Interviewer: How does a binder grip a greasy, methionine-rich helix bordered by acidic side chains? That is the problem posed by this response regulator receiver protein from Hyphomicrobiales.

The target: MAKRVLVVEDEMTIAMMIEDMLVDLGHEVVATAARLPSALEVAADGNLDFVILDVNLAGHQSFPVAAVLQQRGIPFAFATGYGPAGIDPAFAGRPVLTKPFTTADLAAVIESVG

The starting nanobody: QVQLVESGGALVQPGGSLRLSCAASGFTASIYINSWYRQAPGKEREWVAAIRTRRGSPSYEDSVKGRFTISRDDARNTVYLQMNSLKPEDTAVYYCARASLDYGRFGLYWGQGTQVTVSS

Structure prediction before any mutation:
Amino acid sequence: MAKRVLVVEDEMTIAMMIEDMLVDLGHEVVATAARLPSALEVAADGNLDFVILDVNLAGHQSFPVAAVLQQRGIPFAFATGYGPAGIDPAFAGRPVLTKPFTTADLAAVIESVG
Amino acid sequence: QVQLVESGGALVQPGGSLRLSCAASGFTASIYINSWYRQAPGKEREWVAAIRTRRGSPSYEDSVKGRFTISRDDARNTVYLQMNSLKPEDTAVYYCARASLDYGRFGLYWGQGTQVTVSS
């Protein structure tokens, strides 16, 4: 089933690649956000089915965005270059995509939330 | 081994033009995103423009729209940045970057940079 996805990623080239992977999987990227304030705004107000959330967003931890998504009951997965270490224990058990990841890894995570 | 090599950086006067080249070698994936970034002294590296194989419409940072044009020559595996109406604030080291899916796994690769100086 097609999902409406927010991509939270500060590296524009990586965000575009993730978008292309999601479109290949039959999903829609409704927004991308590179900075914490815009990510918070879309997480609070957006019509979202799923979020890919980079842990480090331009030098800031993205856990405030995770808290908003959790409050709204919107599924999300973390993306990180360091694996699951360093993720706030409040979000233990959320899926983690370790960069670099494959399109198959991304598909499996999206299917697992639901 | 994959490699990105930038060329074409120079000293130019305000209002001038330059064309930067990014020659790519060793990449096997047909799906990629090629970007130009720039870094002025004492500043963070910033994204400038991107072109992608999936979607042909280039993207630009607001401050360069209408002045810069990114294009690609697939036969030569080269990406260009045409820079017109150059301003002193465009002075930076320009870096080519590519995100590419090799065996379905993406990677982000960088060139060494080419210096652009806009000064009277």

Designer: It has to cover the nonpolar surface while giving the charges partners. Every structure and binding effect here is computed, not measured. Numbering runs sequentially along each chain.

Interviewer: In the binder's CDR3, S100 grazes target M17, while F106 rests on target I14, M17, M21, K99 and F101. What does S100W+F106Y do to binding?

Designer: Predicted strength increases, making this the running best. W100 still only grazes. Y106 trades target K99 for P100 and adds a backbone hydrogen bond to F101, which may help, though neither swap is isolated.

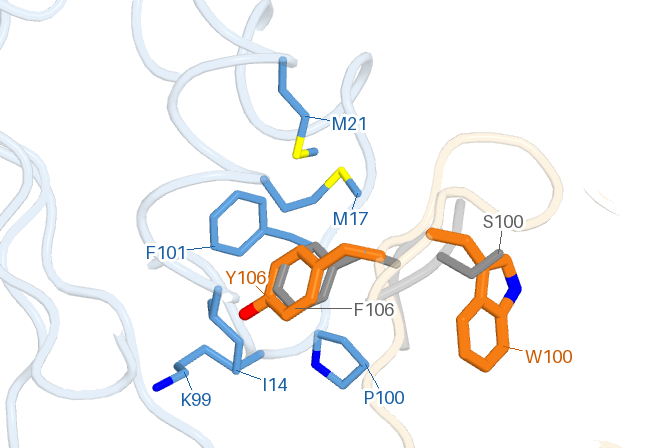
S100W+F106Y near target M17 and F101, with old side chains gray, new ones orange and target residues blue. Dashes in these pictures mark polar contacts in a single prediction; the description keeps to bonds found in a majority of the models.

Interviewer: Binder I33 contacts target T13, M16 and M17, and binder A99 shares M17. Does I33L+A99Y enhance affinity?

Designer: No, predicted affinity is greatly diminished. L33 keeps those partners and Y99 adds target T13 and I14, but binder L101 loses target M17 and M21, suggesting crowding.

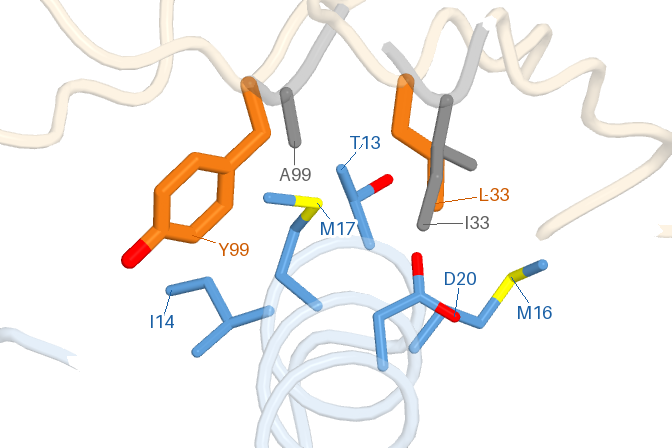
I33L+A99Y beside target T13, I14, M16 and M17.

Interviewer: Binder S35 hydrogen-bonds to target T13, A50 meets target M16, and Y106 covers the nonpolar patch. Would S35L+A50S+Y106D be a step backward?

Designer: Yes, modelled binding worsens sharply, and no reliable pose emerges. Losing a hydrogen bond and placing an acid on that patch could both contribute.

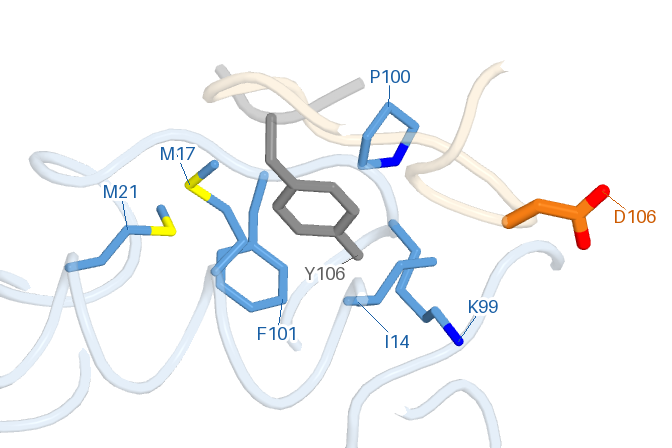
Y106D laid onto the earlier pose, near target I14, M21 and F101.

Interviewer: Binder R105, next to Y106, touches target P100 and T102 and hydrogen-bonds to the P100 backbone. Does R105S+Y106M tend to improve or spoil binding?

Designer: It is predicted to spoil it. S105 only skims the target loop, and M106 loses target P100 and the F101 backbone bond. A looser hold on that loop may be responsible.

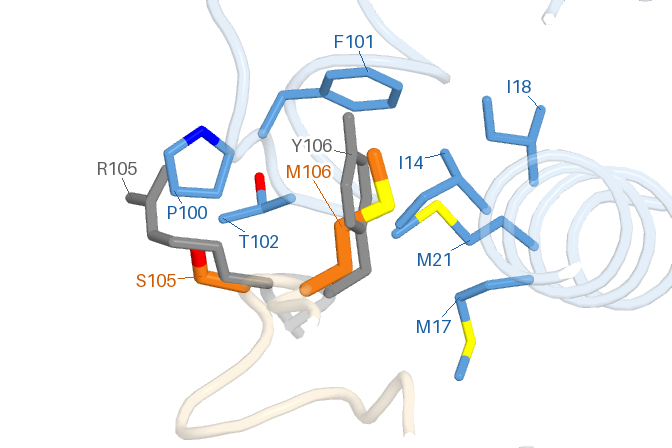
R105S+Y106M beside target M21, P100, F101 and T102.

Interviewer: Binder I33 sits on the helix, and L101 on target M17 and M21. True or false: I33R+L101Q strengthens binding.

Designer: False; predicted binding gets much weaker, with no dependable pose. Polar replacements probably suit the methionines poorly.

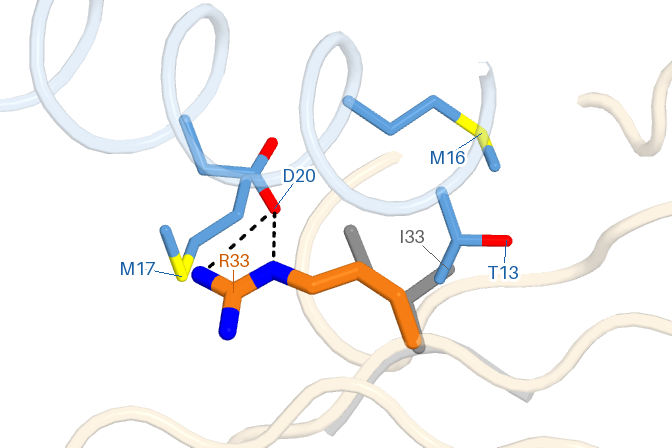
I33R with target T13, M16, M17 and D20.

Interviewer: Binder G104 shares a backbone hydrogen bond with target T103. Identify the impact of G104Y.

Designer: Computed binding strength decreases. Y104 merely brushes target F101 and T102, and the backbone bonds to target T103 and F101 disappear. Glycine may allow a loop shape that larger residues resist.

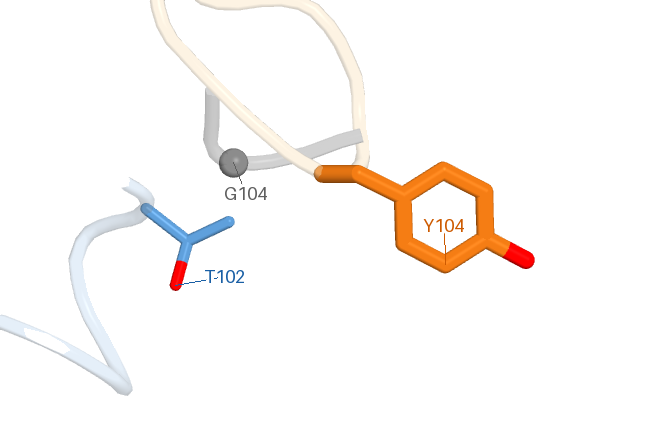
G104Y beside target T102.

Interviewer: Binder R52 touches target M16 and salt-bridges E19 and D20; binder I33 lies on the helix, which W100 grazes. Does I33F+R52H+W100Y enhance affinity?

Designer: No, it is much diminished in the prediction. F33 trades target T13 for D20, H52 only hydrogen-bonds to that aspartate, and Y100 stays peripheral. Added bulk at 33 may contribute alongside the lost charge.

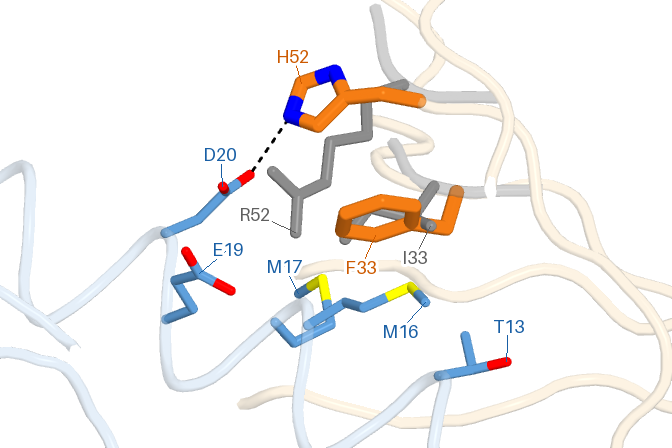
I33F+R52H near target M16, E19 and D20.

Interviewer: Binder S59 skims target M16, while L101 and Y106 share target M17 and M21. Would S59N+L101V+Y106L be a step backward?

Designer: Yes, predicted binding worsens. N59 settles on target M16, but V101 has no stable contact and L106 loses target M21 and P100. The shorter side chains seem to lack reach.

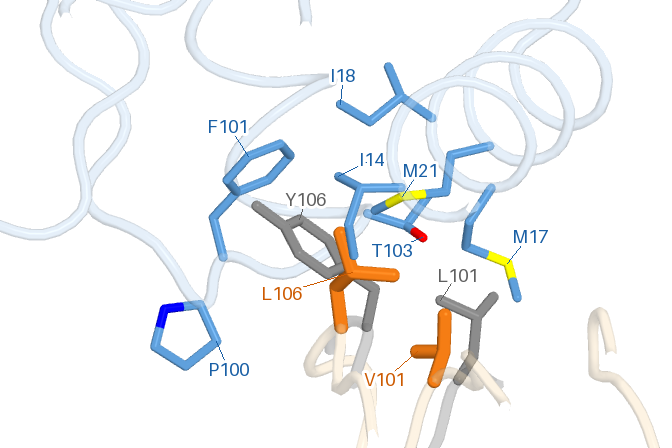
L101V+Y106L near target I14, M17, M21 and F101.

Interviewer: Binder A99 contacts target M17, W100 brushes it, and G104 bonds to target T103. Does A99K+W100L+G104L improve or spoil binding?

Designer: It is expected to spoil it badly. The pose is uncertain, so a buried charge and lost glycine flexibility are only candidate causes.

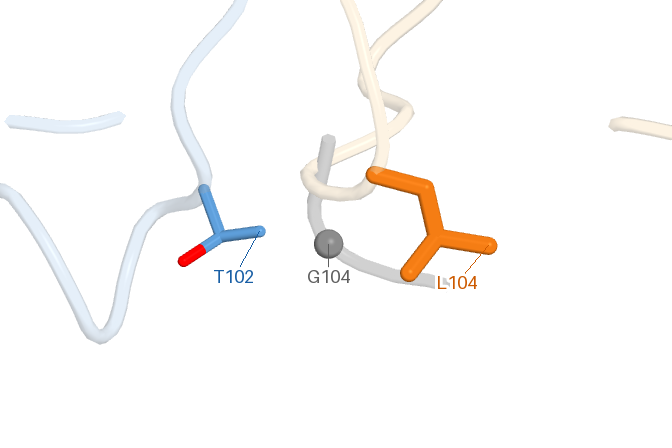
G104L laid onto the earlier pose, beside target T102.

Interviewer: Binder R52 pairs with the target's acids, W100 is peripheral, and Y106 covers the patch. True or false: R52P+W100S+Y106R strengthens binding.

Designer: False; predicted binding is essentially unchanged, and the running best stays. P52 loses steady contact, S100 remains peripheral, and R106 just grazes target P100. Binder R54 gains a salt bridge to target D20, but the contacts don't explain why so much loss is tolerated.

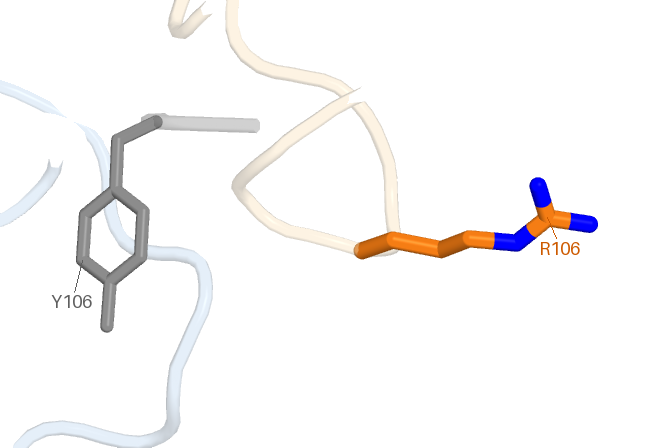
Y106R, with the old binder laid onto the new pose.

Interviewer: Binder I33 and A50 share target M16, and R105 holds target P100 and T102. What is the impact of I33Y+A50V+R105M?

Designer: Modelled strength decreases steeply. Y33 hydrogen-bonds to target D20 and V50 keeps target M16, but M105 only brushes target T102, and Y106 loses its backbone bond. The new bond apparently cannot offset the loosened loop.

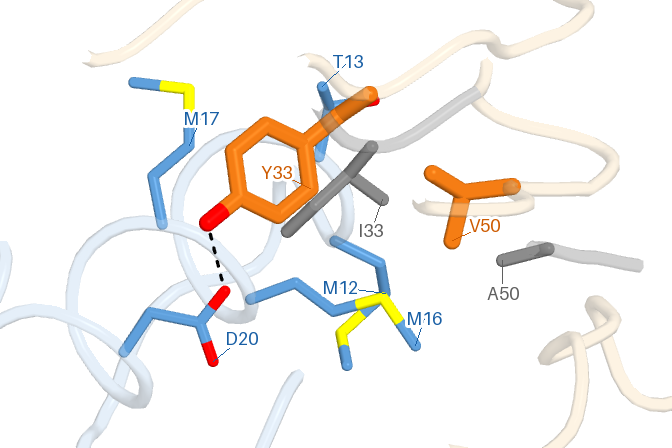
I33Y+A50V near target M12, M16 and D20.

Interviewer: Binder Y106 spans the target's helix and loop. Does Y106P enhance affinity?

Designer: No, computed affinity falls a long way. P106 touches only target P100 and F101, and binder R105 loses its hydrogen bond. Proline lacks a backbone NH and may also distort CDR3.

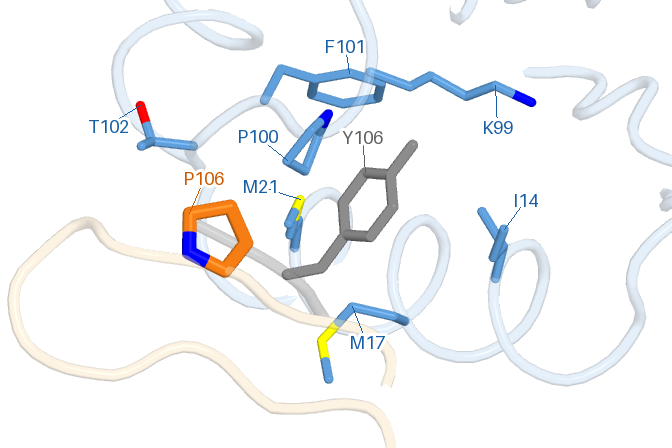
Y106P near target M17, P100, F101 and T102.

Interviewer: Binder G104 and R105 bond to the backbone of target T103 and P100, respectively. Would G104T+R105I be a step backward?

Designer: Yes, predicted binding worsens. T104 makes only glancing contacts, while I105 moves onto target M17 and M21 and takes over Y106's bond to target F101. CDR3 seems to shift unfavorably.

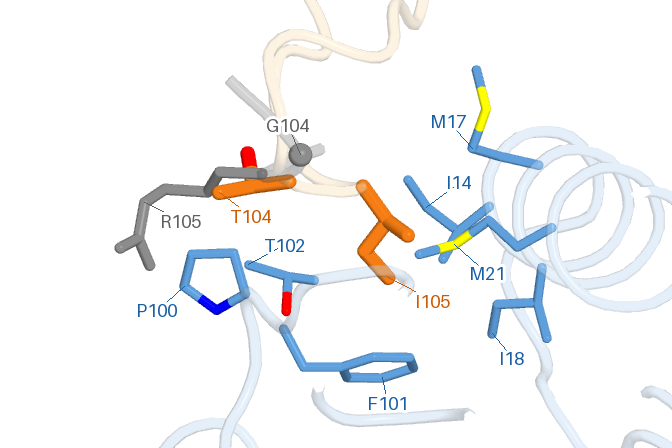
G104T+R105I near target M17, M21 and F101, with the old binder laid onto the new pose.

Interviewer: Binder A99 touches just target M17. Does A99I tend to improve or spoil binding?

Designer: It is predicted to improve it, and the variant becomes the running best. I99 also reaches target T13 and I14. A few contacts elsewhere drop away, but it probably fills space that alanine leaves empty, without dislodging binder L101.

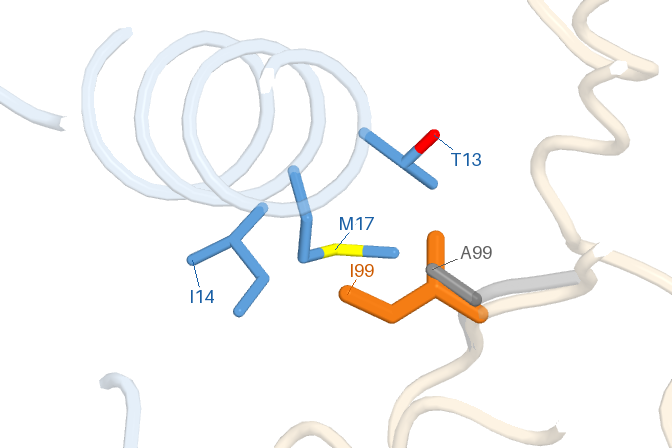
A99I beside target T13, I14 and M17.

Interviewer: Binder I33 now contacts target M16 and M17, while R52 and R54 pair with target E19, D20 and D24. True or false: I33L+R52Y+R54K strengthens binding.

Designer: False; modelled binding gets far weaker, without a trustworthy pose. Replacing both arginines may leave the acids poorly paired, though I33L could also matter.

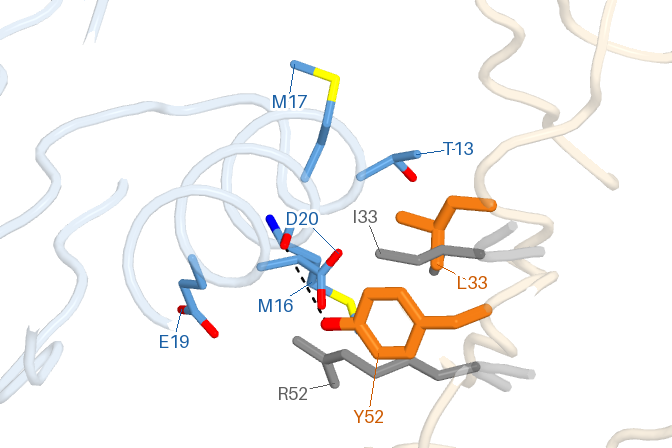
I33L+R52Y with target M16, E19 and D20.

Interviewer: Binder S35 hydrogen-bonds to target T13. Identify the impact of S35F.

Designer: Predicted strength decreases greatly. F35 lies against target M12, T13 and M16, but serine's bond is gone, as are binder Y37's bonds to target E11 and the T13 backbone. The ring likely disrupts a small polar network.

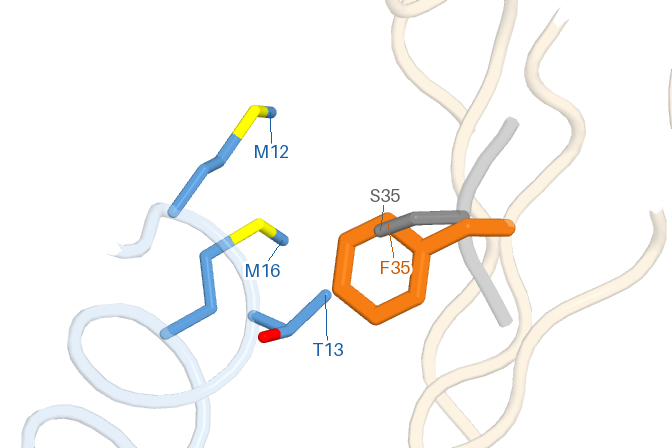
S35F beside target M12, T13 and M16.

Interviewer: Binder I99 contacts target T13, I14 and M17, while W100 and Y103 graze target M17 and T102. Does I99V+W100T+Y103R enhance affinity?

Designer: Yes, predicted affinity is enhanced, giving a new running best. V99 keeps those partners, T100 still grazes, and R103 has no steady contact. Binder I33 and S35 close in on target T13, although R52 loses its salt bridge to target E19. The fit may be snugger, but no single swap can be credited.

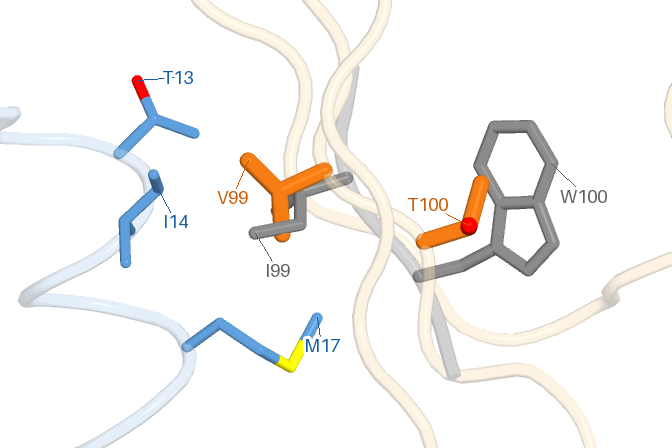
I99V+W100T beside target T13, I14 and M17.

Interviewer: Binder S35 holds target T13, and Y106 contacts target I14, M21, P100 and F101. Would S35N+Y106V be a step backward?

Designer: Yes, computed binding worsens severely, and the pose is unresolved. Crowding at 35 and shorter reach at 106 are plausible causes.

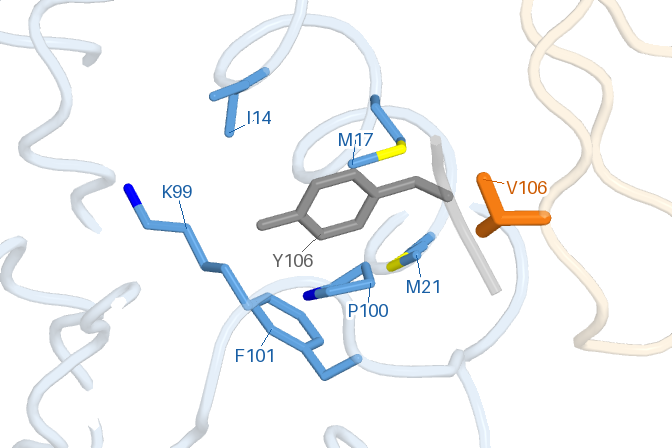
Y106V with target I14, M21, P100 and F101.

Interviewer: Which design is best overall?

Designer: The one carrying A99V+S100T+Y103R+F106Y, with a confidently modelled interface and far better predicted binding than the start.

Its sequence: QVQLVESGGALVQPGGSLRLSCAASGFTASIYINSWYRQAPGKEREWVAAIRTRRGSPSYEDSVKGRFTISRDDARNTVYLQMNSLKPEDTAVYYCARVTLDRGRYGLYWGQGTQVTVSS

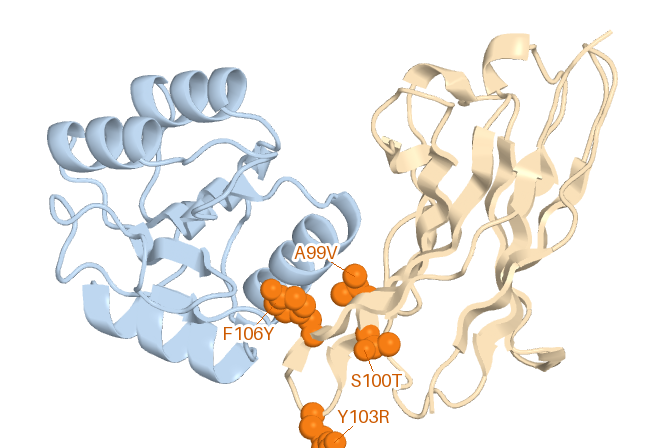
The final complex, target pale blue and binder pale orange, with changed side chains as orange spheres.

Interviewer: What does this target want from a binder?

Designer: The predictions favor a close-fitting nonpolar center: binder I33, L101 and valine or isoleucine at 99 over the target's methionine-rich helix. Binder G104, R105 and Y106 hold the backbone of the target loop, while 100 and 103 contribute little direct contact. Around the edges, binder S35 and Y37 hydrogen-bond to target T13 and E11, and arginines at 52, 54 and 55 meet target D20 and D24.

They disfavor bulk at binder 35, replacing G104, and proline at 106. Variants that change I33 or put tyrosine or lysine at 99 also fare poorly, though always alongside other swaps. R52 and Y106 are not indispensable, since one variant loses both at no clear cost. Overall, the predictions favor filling the center modestly while preserving the hydrogen bonds around it.